The target is the DUF424 domain-containing protein from Parvarchaeum.

Target sequence: MAFSMKIHNKGESNEIIAVCDSALLGKTLNDDEKEIEFLVSPDFYGNETLEWDEIKIALIRGSNINIIGNDVVELASKEGIINQNNTIDINGIKHAQVYVI

Starting nanobody, numbered sequentially along the chain: QVQLVESGGGLVQPGGSLRLSCAASGFTYSIAAMGWYRQAPGKQRELVARFLSDGSTEYADSVKGRFTISGDNAKNTVYLQMNSLKPEDTAVYYCNALEVLDPNGNLVKKYWGQGTQVTVSS

The predicted pose of the binder on its target:
């Protein structure tokens, strides 16, 4: 399993750690029933091929995270980083966000 | 409530021109893109042209060089100038808008107008 990560506003109060399954990079996920789309933009999620161990620490330490993909969501849930009840489904692909206000 | 109001369709001879317009209102959040799709009888709806909030544009290959999309972000309005019209351009043209639903601009909601008929016939 490979992932992409980008850290936005690193070291600031509005820092966001964005992670996706690498296979989703550049794709637009379209859910016709909900009339929604999700762009897995390299500008937001980076353009990397990283292993879980390389991103796990950042997700554990991060206050604000944004993740898309069934692999990253499952792994983050197993580590207690996210609650699966706070995920949304976009045509079979899970998305989760965690924010600290 | 969200409304997309289209105008400018009609009947035109091959080689002629039409200009479509679409005005959007009632959005709670910002609009990421507006554009035009079309659907001919028995065919799937296809993208014709899209105007993004950063001013960039996208076109279907079949209309490049003949159609021009432009926008007025202050009025949430887009225009489609259709020149050198061909019988294969005959379709119902639908205005489309994408409303940004998340702070990071990844998740959007799609909205559609009622459609306007364009018929290119001798």

Every structure and binding outcome here comes from prediction rather than measurement.

Does the mutant with N106->L and K110->R, both in the binder's CDR3, still hold onto the target as well as the starting design? Prediction: yes, and even better. Binder N106 lies against target F38 and makes a backbone hydrogen bond with L39. Leucine keeps both and reaches target F44 and Y45, an aromatic patch that suits a hydrophobic side chain. Binder K110 forms salt bridges with target D32 and E35, and arginine's broader charged group adds E37. Either substitution could explain the gain. This mutant becomes the template, the design on which further substitutions are made.

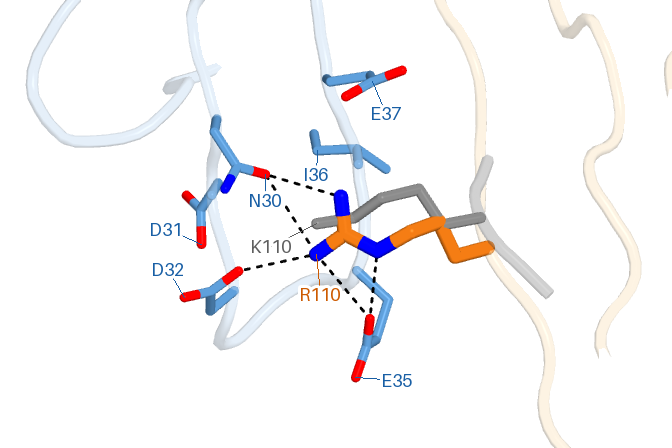
K110->R beside target D32, E35 and E37, with the old side chain gray, the new one orange and target residues blue. In every panel, a dashed line is a polar contact in that particular model; the discussion ignores those that don't recur across predictions.

Are L106->K and R110->K bad news for binding? Prediction: yes, very bad news. The mutant has no reliable placement on the target. Lysine at binder position 110 is workable in the starting design, so suspicion falls on position 106, where a charge would sit among the target's aromatic rings. The template stays.

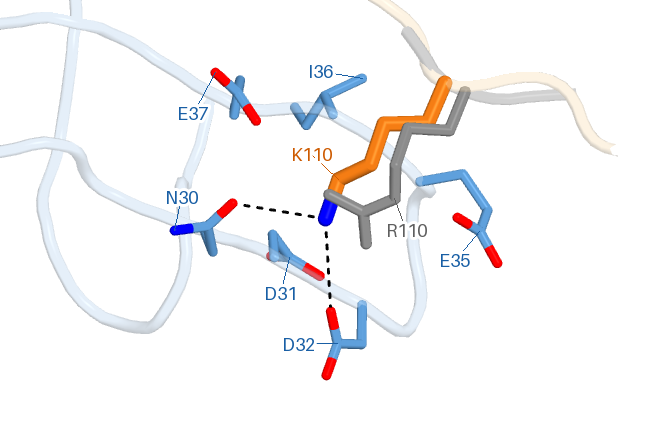
R110->K near target N30, D32, E35 and E37.

Is binding worse or better with L107->P and K109->Y? Prediction: far worse, and no convincing complex emerges. In the template, binder L107 rests on target I36 and F38, while K109 touches I36 and hydrogen-bonds to the backbone of K34. This stretch of CDR3 pairs with a target strand through its backbone, an arrangement proline could distort, though the tyrosine may share the blame.

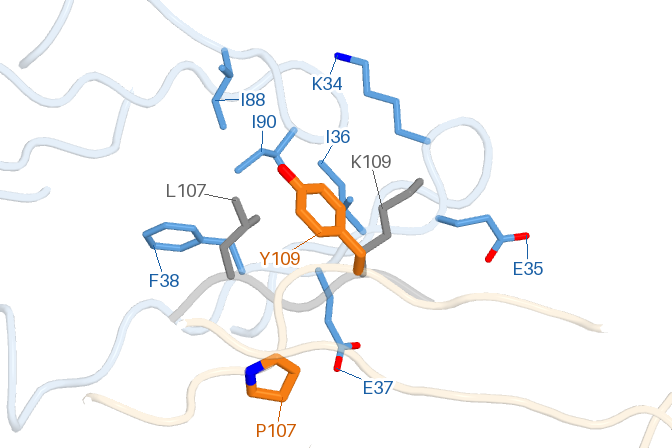
L107->P and K109->Y, drawn on the template's pose, with target K34, I36 and F38.

Would you expect L106->F and K109->Y to destabilise the complex? Prediction: yes, it is likely destabilised severely, with the binder's position left uncertain. Phenylalanine is hydrophobic, but its rigid ring may not fit where leucine meets target F38, F44 and Y45. Tyrosine at binder position 109 also removes the lysine that bonds to target K34, so either could be responsible.

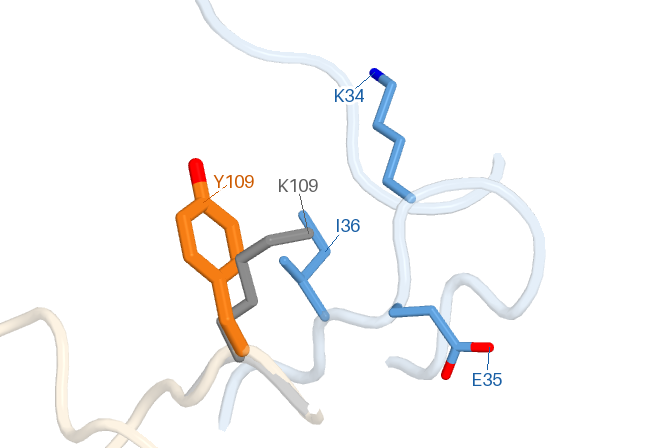
K109->Y, drawn on the template's pose, beside target K34, E35 and I36.

With L106->I and R110->S, does the binder hold on as well as before? Prediction: no, it holds on far less well, and no dependable binding mode appears. Serine is short and neutral, so it cannot reproduce arginine's salt bridges to target D32, E35 and E37. Isoleucine branches closer to the backbone than leucine and may also meet the aromatic patch differently.

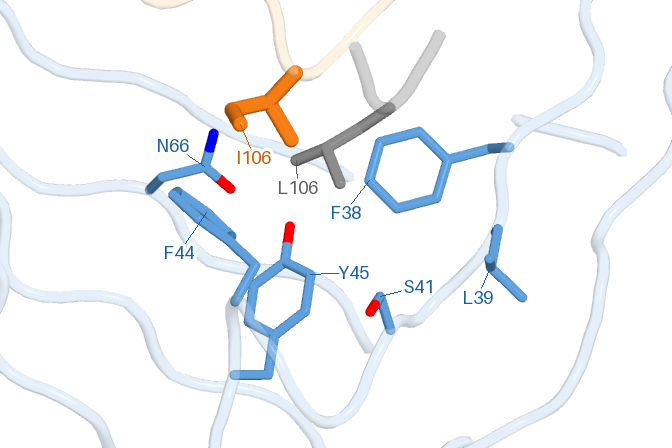
L106->I among target F38, L39, F44 and Y45.

Do L107->H and K109->M spell bad news for binding? Prediction: yes, very bad news, with no trustworthy docking. Histidine brings a polar ring to the hydrophobic surface of target I36 and F38. Methionine has roughly lysine's length but lacks the amino group that can bond to a target backbone carbonyl. Both are plausible costs.

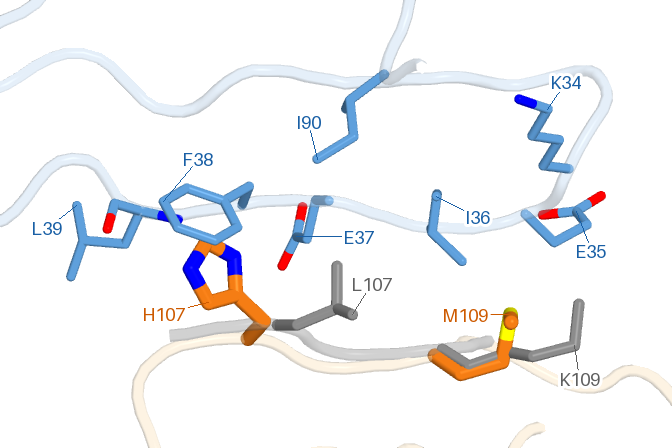
L107->H and K109->M, drawn on the template's pose, near target K34, I36 and F38.

Is binding worse or better with A32->G in CDR1 and N104->Y in CDR3? Prediction: better. Binder N104 touches target F44, and the larger tyrosine keeps that contact while extending to I16, plausibly covering more hydrophobic surface. Binder position 32 makes no lasting target contact as either residue. The contacts point to the tyrosine, although the glycine could act indirectly. Both substitutions pass into the new template.

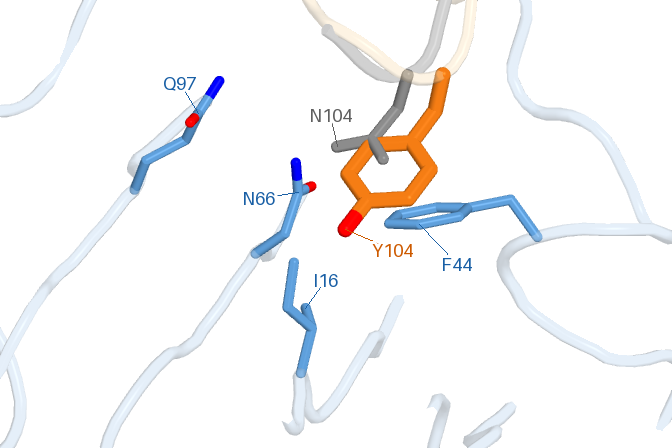
N104->Y next to target I16 and F44.

Would you expect L107->Y and R110->N to destabilise the complex? Prediction: yes, it is likely destabilised greatly, and the binder finds no clear position. Asparagine can form hydrogen bonds, but has neither the charge nor the reach of arginine for the target's acidic cluster. Tyrosine may also be too bulky for leucine's place on target I36 and F38.

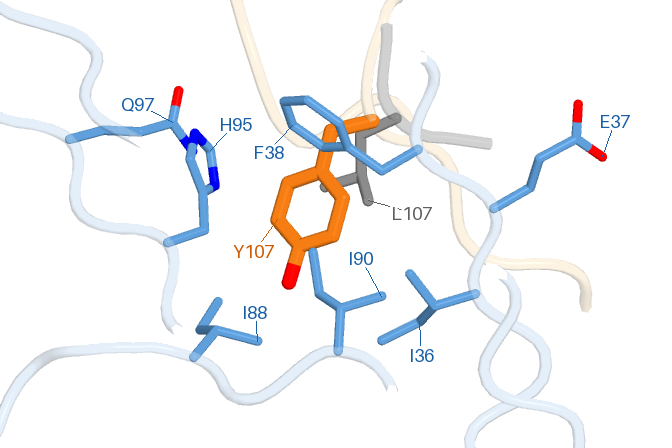
L107->Y with target I36, F38, I88 and I90.

Does the Y104->K, L107->F mutant keep its hold on the target? Prediction: no, it holds on much less well and has no credible bound arrangement. Lysine replaces the ring lying on target I16 and F44 with a flexible, charged chain. Phenylalanine preserves the hydrophobic character of binder position 107 but changes its shape. Binder R110 is untouched, so it evidently cannot secure the modelled complex by itself.

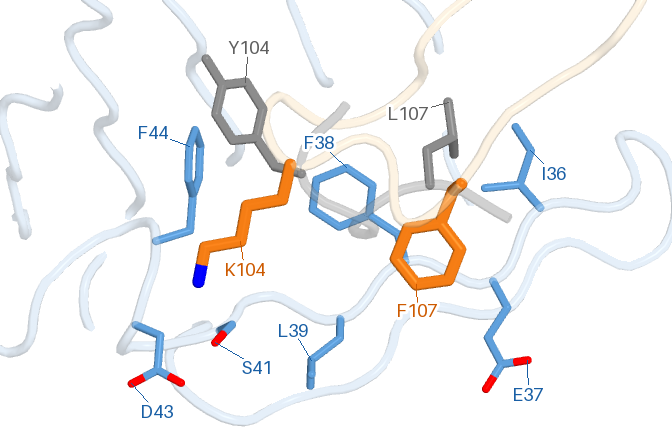
Y104->K and L107->F near target I36, F38 and F44.

Are L106->V and R110->W bad news for the binder? Prediction: yes, very bad news, leaving its placement unresolved. Valine is shorter than leucine and may fall short of target F44 and Y45. Tryptophan puts a large neutral ring where target D32, E35 and E37 had a positive partner. Their separate costs are unknown.

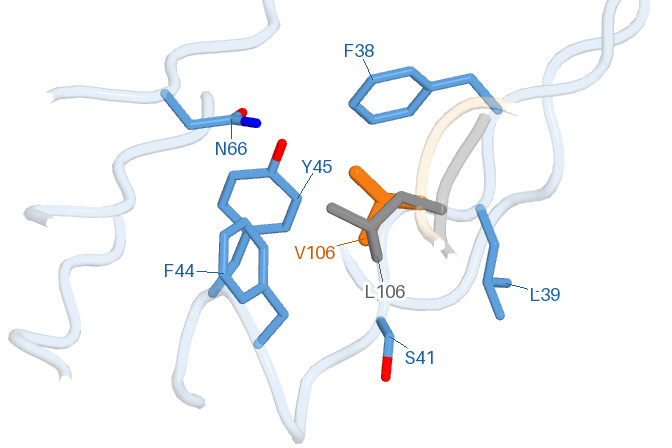
L106->V facing target F38, F44 and Y45.

Is binding worse or better with L52->Y in CDR2 and V108->F in CDR3? Prediction: better. Binder V108 makes a backbone hydrogen bond with target E37, and phenylalanine keeps it while also lying against that residue. A glutamate's carbon stem can offer a ring some nonpolar surface.

The neighbours adjust too. Binder R50 gains a salt bridge with target E37, and binder L98 comes into contact with it. Binder K109 shifts from target I36 to E35, while R110 loses its hydrogen bond to target N30. Binder position 52 has no persistent target contact before or after. A snugger fit around E37 may explain the gain, but neither substitution is tested alone. This mutant is now the template.

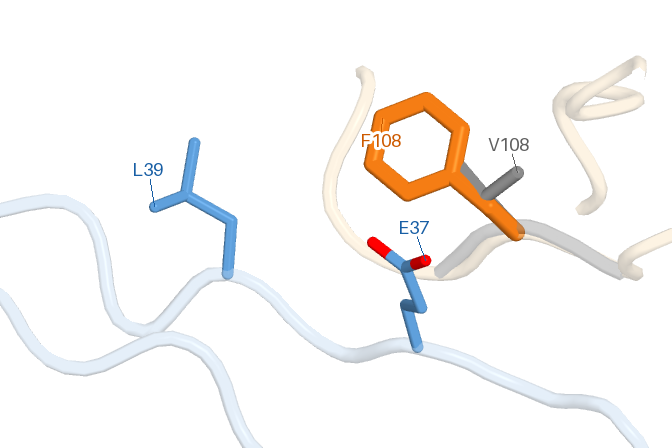
V108->F beside target E37 and L39.

Would you expect L106->N and R110->K, which restore the starting residues, to destabilise this complex? Prediction: yes, it is likely destabilised, though the binder remains docked. Asparagine keeps target F38, F44 and the backbone bond to L39, but loses Y45. Lysine retains the salt bridge to target D32 and regains N30, yet gives up the salt bridges to E35 and E37 and a hydrogen bond to the D31 backbone. Leucine and arginine remain the preferred pair.

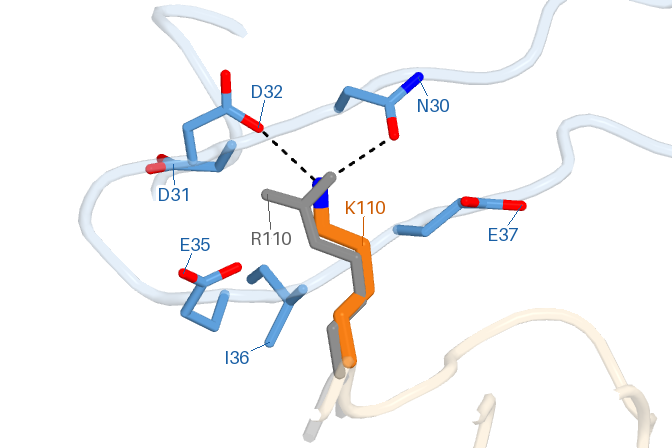
R110->K among target N30, D31, D32, E35 and E37.

Does the binder hold on just as well with L98->F and R110->Q? Prediction: no, far less well, and no reliable complex forms. Glutamine is fairly long and polar but cannot form salt bridges, which suggests that charge matters at binder position 110. Phenylalanine at the base of CDR3 may also crowd target E37, where binder L98 rests.

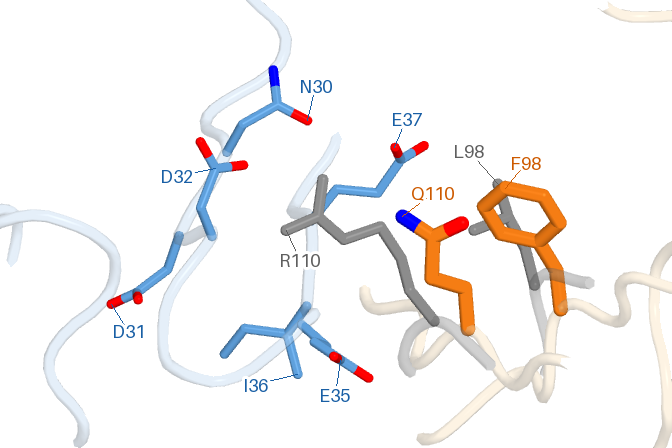
L98->F and R110->Q near target D32, E35 and E37.

Is the pairing of R50->N and K109->Y bad news for binding? Prediction: yes, very bad news, and the binder sits in a different pose. Binder position 50, in CDR2, loses its salt bridge to target E37 and has no stable contact left. Binder position 109 leaves target K34 and E35, and its tyrosine settles against target I36, F38, I88, I90 and H95, hydrogen-bonding to the histidine. A residue can gain contacts while the design as a whole gets worse.

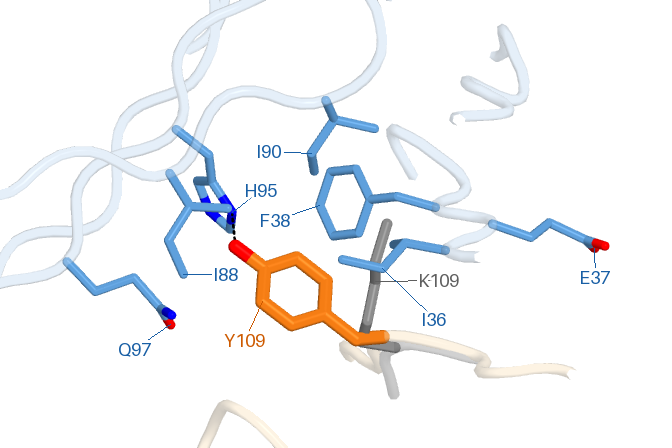
K109->Y with target I36, F38, I88, I90 and H95, the template overlaid on the mutant's pose.

Is binding worse or better with L106->N and F108->L? Prediction: worse. Both positions keep their backbone hydrogen bonds, but asparagine loses target F44 and Y45, and leucine no longer lies against target E37. Binder L107 picks up target I88, apparently too little to compensate. Strand pairing survives, so the lost side-chain packing is the likely cost.

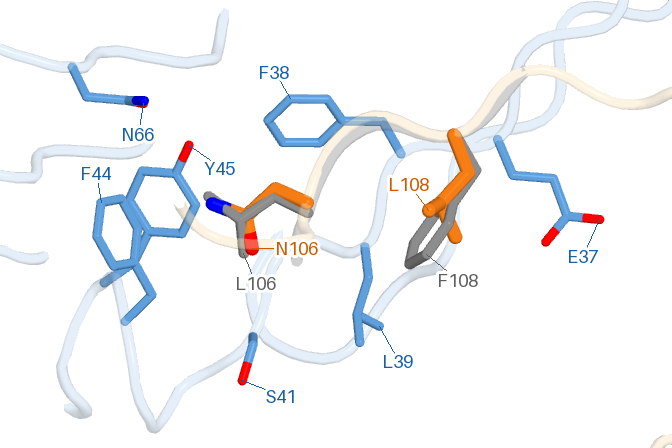
L106->N and F108->L with target E37, F38, L39, F44 and Y45.

Would you expect R50->S and L107->Q to destabilise the complex? Prediction: yes, it is likely destabilised severely, with no well-defined docking. Serine cannot replace the salt bridge to target E37, and glutamine sets a polar amide against target I36 and F38. The mutant probably sacrifices both charge pairing and hydrophobic packing.

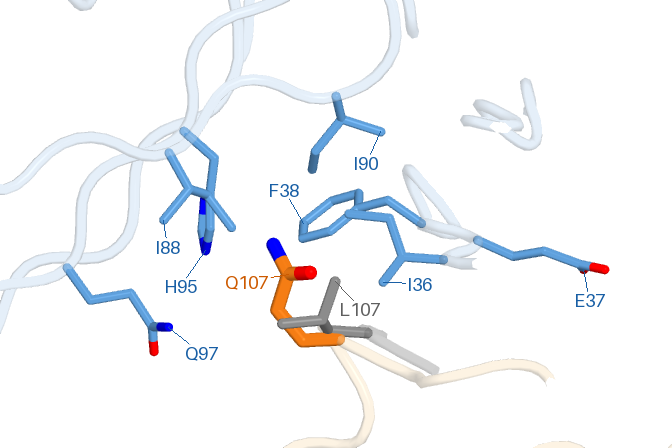
L107->Q, drawn on the template's pose, near target I36, F38 and I88.

The best design is therefore the template carrying A32->G, L52->Y, N104->Y, N106->L, V108->F and K110->R. It is predicted to bind far better than the starting nanobody, with moderate confidence in the modelled interface.

Final sequence: QVQLVESGGGLVQPGGSLRLSCAASGFTYSIGAMGWYRQAPGKQRELVARFYSDGSTEYADSVKGRFTISGDNAKNTVYLQMNSLKPEDTAVYYCNALEVLDPYGLLFKRYWGQGTQVTVSS

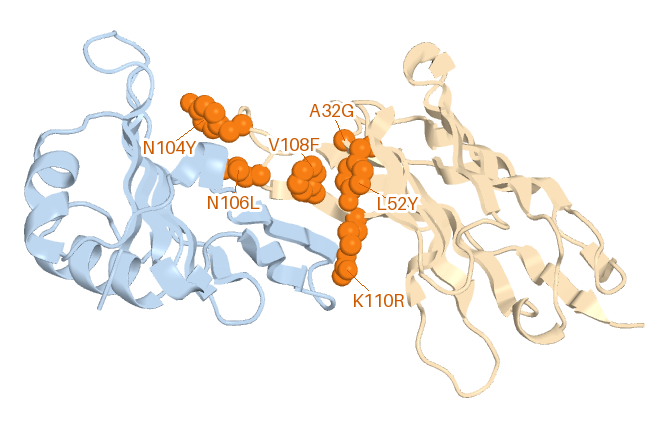
The whole final complex, with the target pale blue, the binder pale orange and side chains that differ from the start as orange spheres.

What does this target want from a binder? The predictions favor a CDR3 that runs along the target's strand, with backbone hydrogen bonds from binder positions 106, 108 and 110 to target L39, E37 and E35. At the hydrophobic end, they favor tyrosine at 104 against target I16 and F44, leucine at 106 against F38, F44 and Y45, and leucine at 107 against I36 and F38.

At the acidic end, they favor arginine at binder position 110 for target D32, E35 and E37, and lysine at 109 for the K34 backbone. Binder R50, L98 and F108 surround target E37 with a positive charge and nonpolar packing, while framework W112 hydrogen-bonds to target E35.

The predictions argue against neutral residues at binder positions 50, 109 and 110, lysine at 104 or 106, and replacing either leucine at 106 or 107, even with another hydrophobic residue. Since every mutant carries paired substitutions, these preferences are inferred from combinations, and no single position's contribution is established.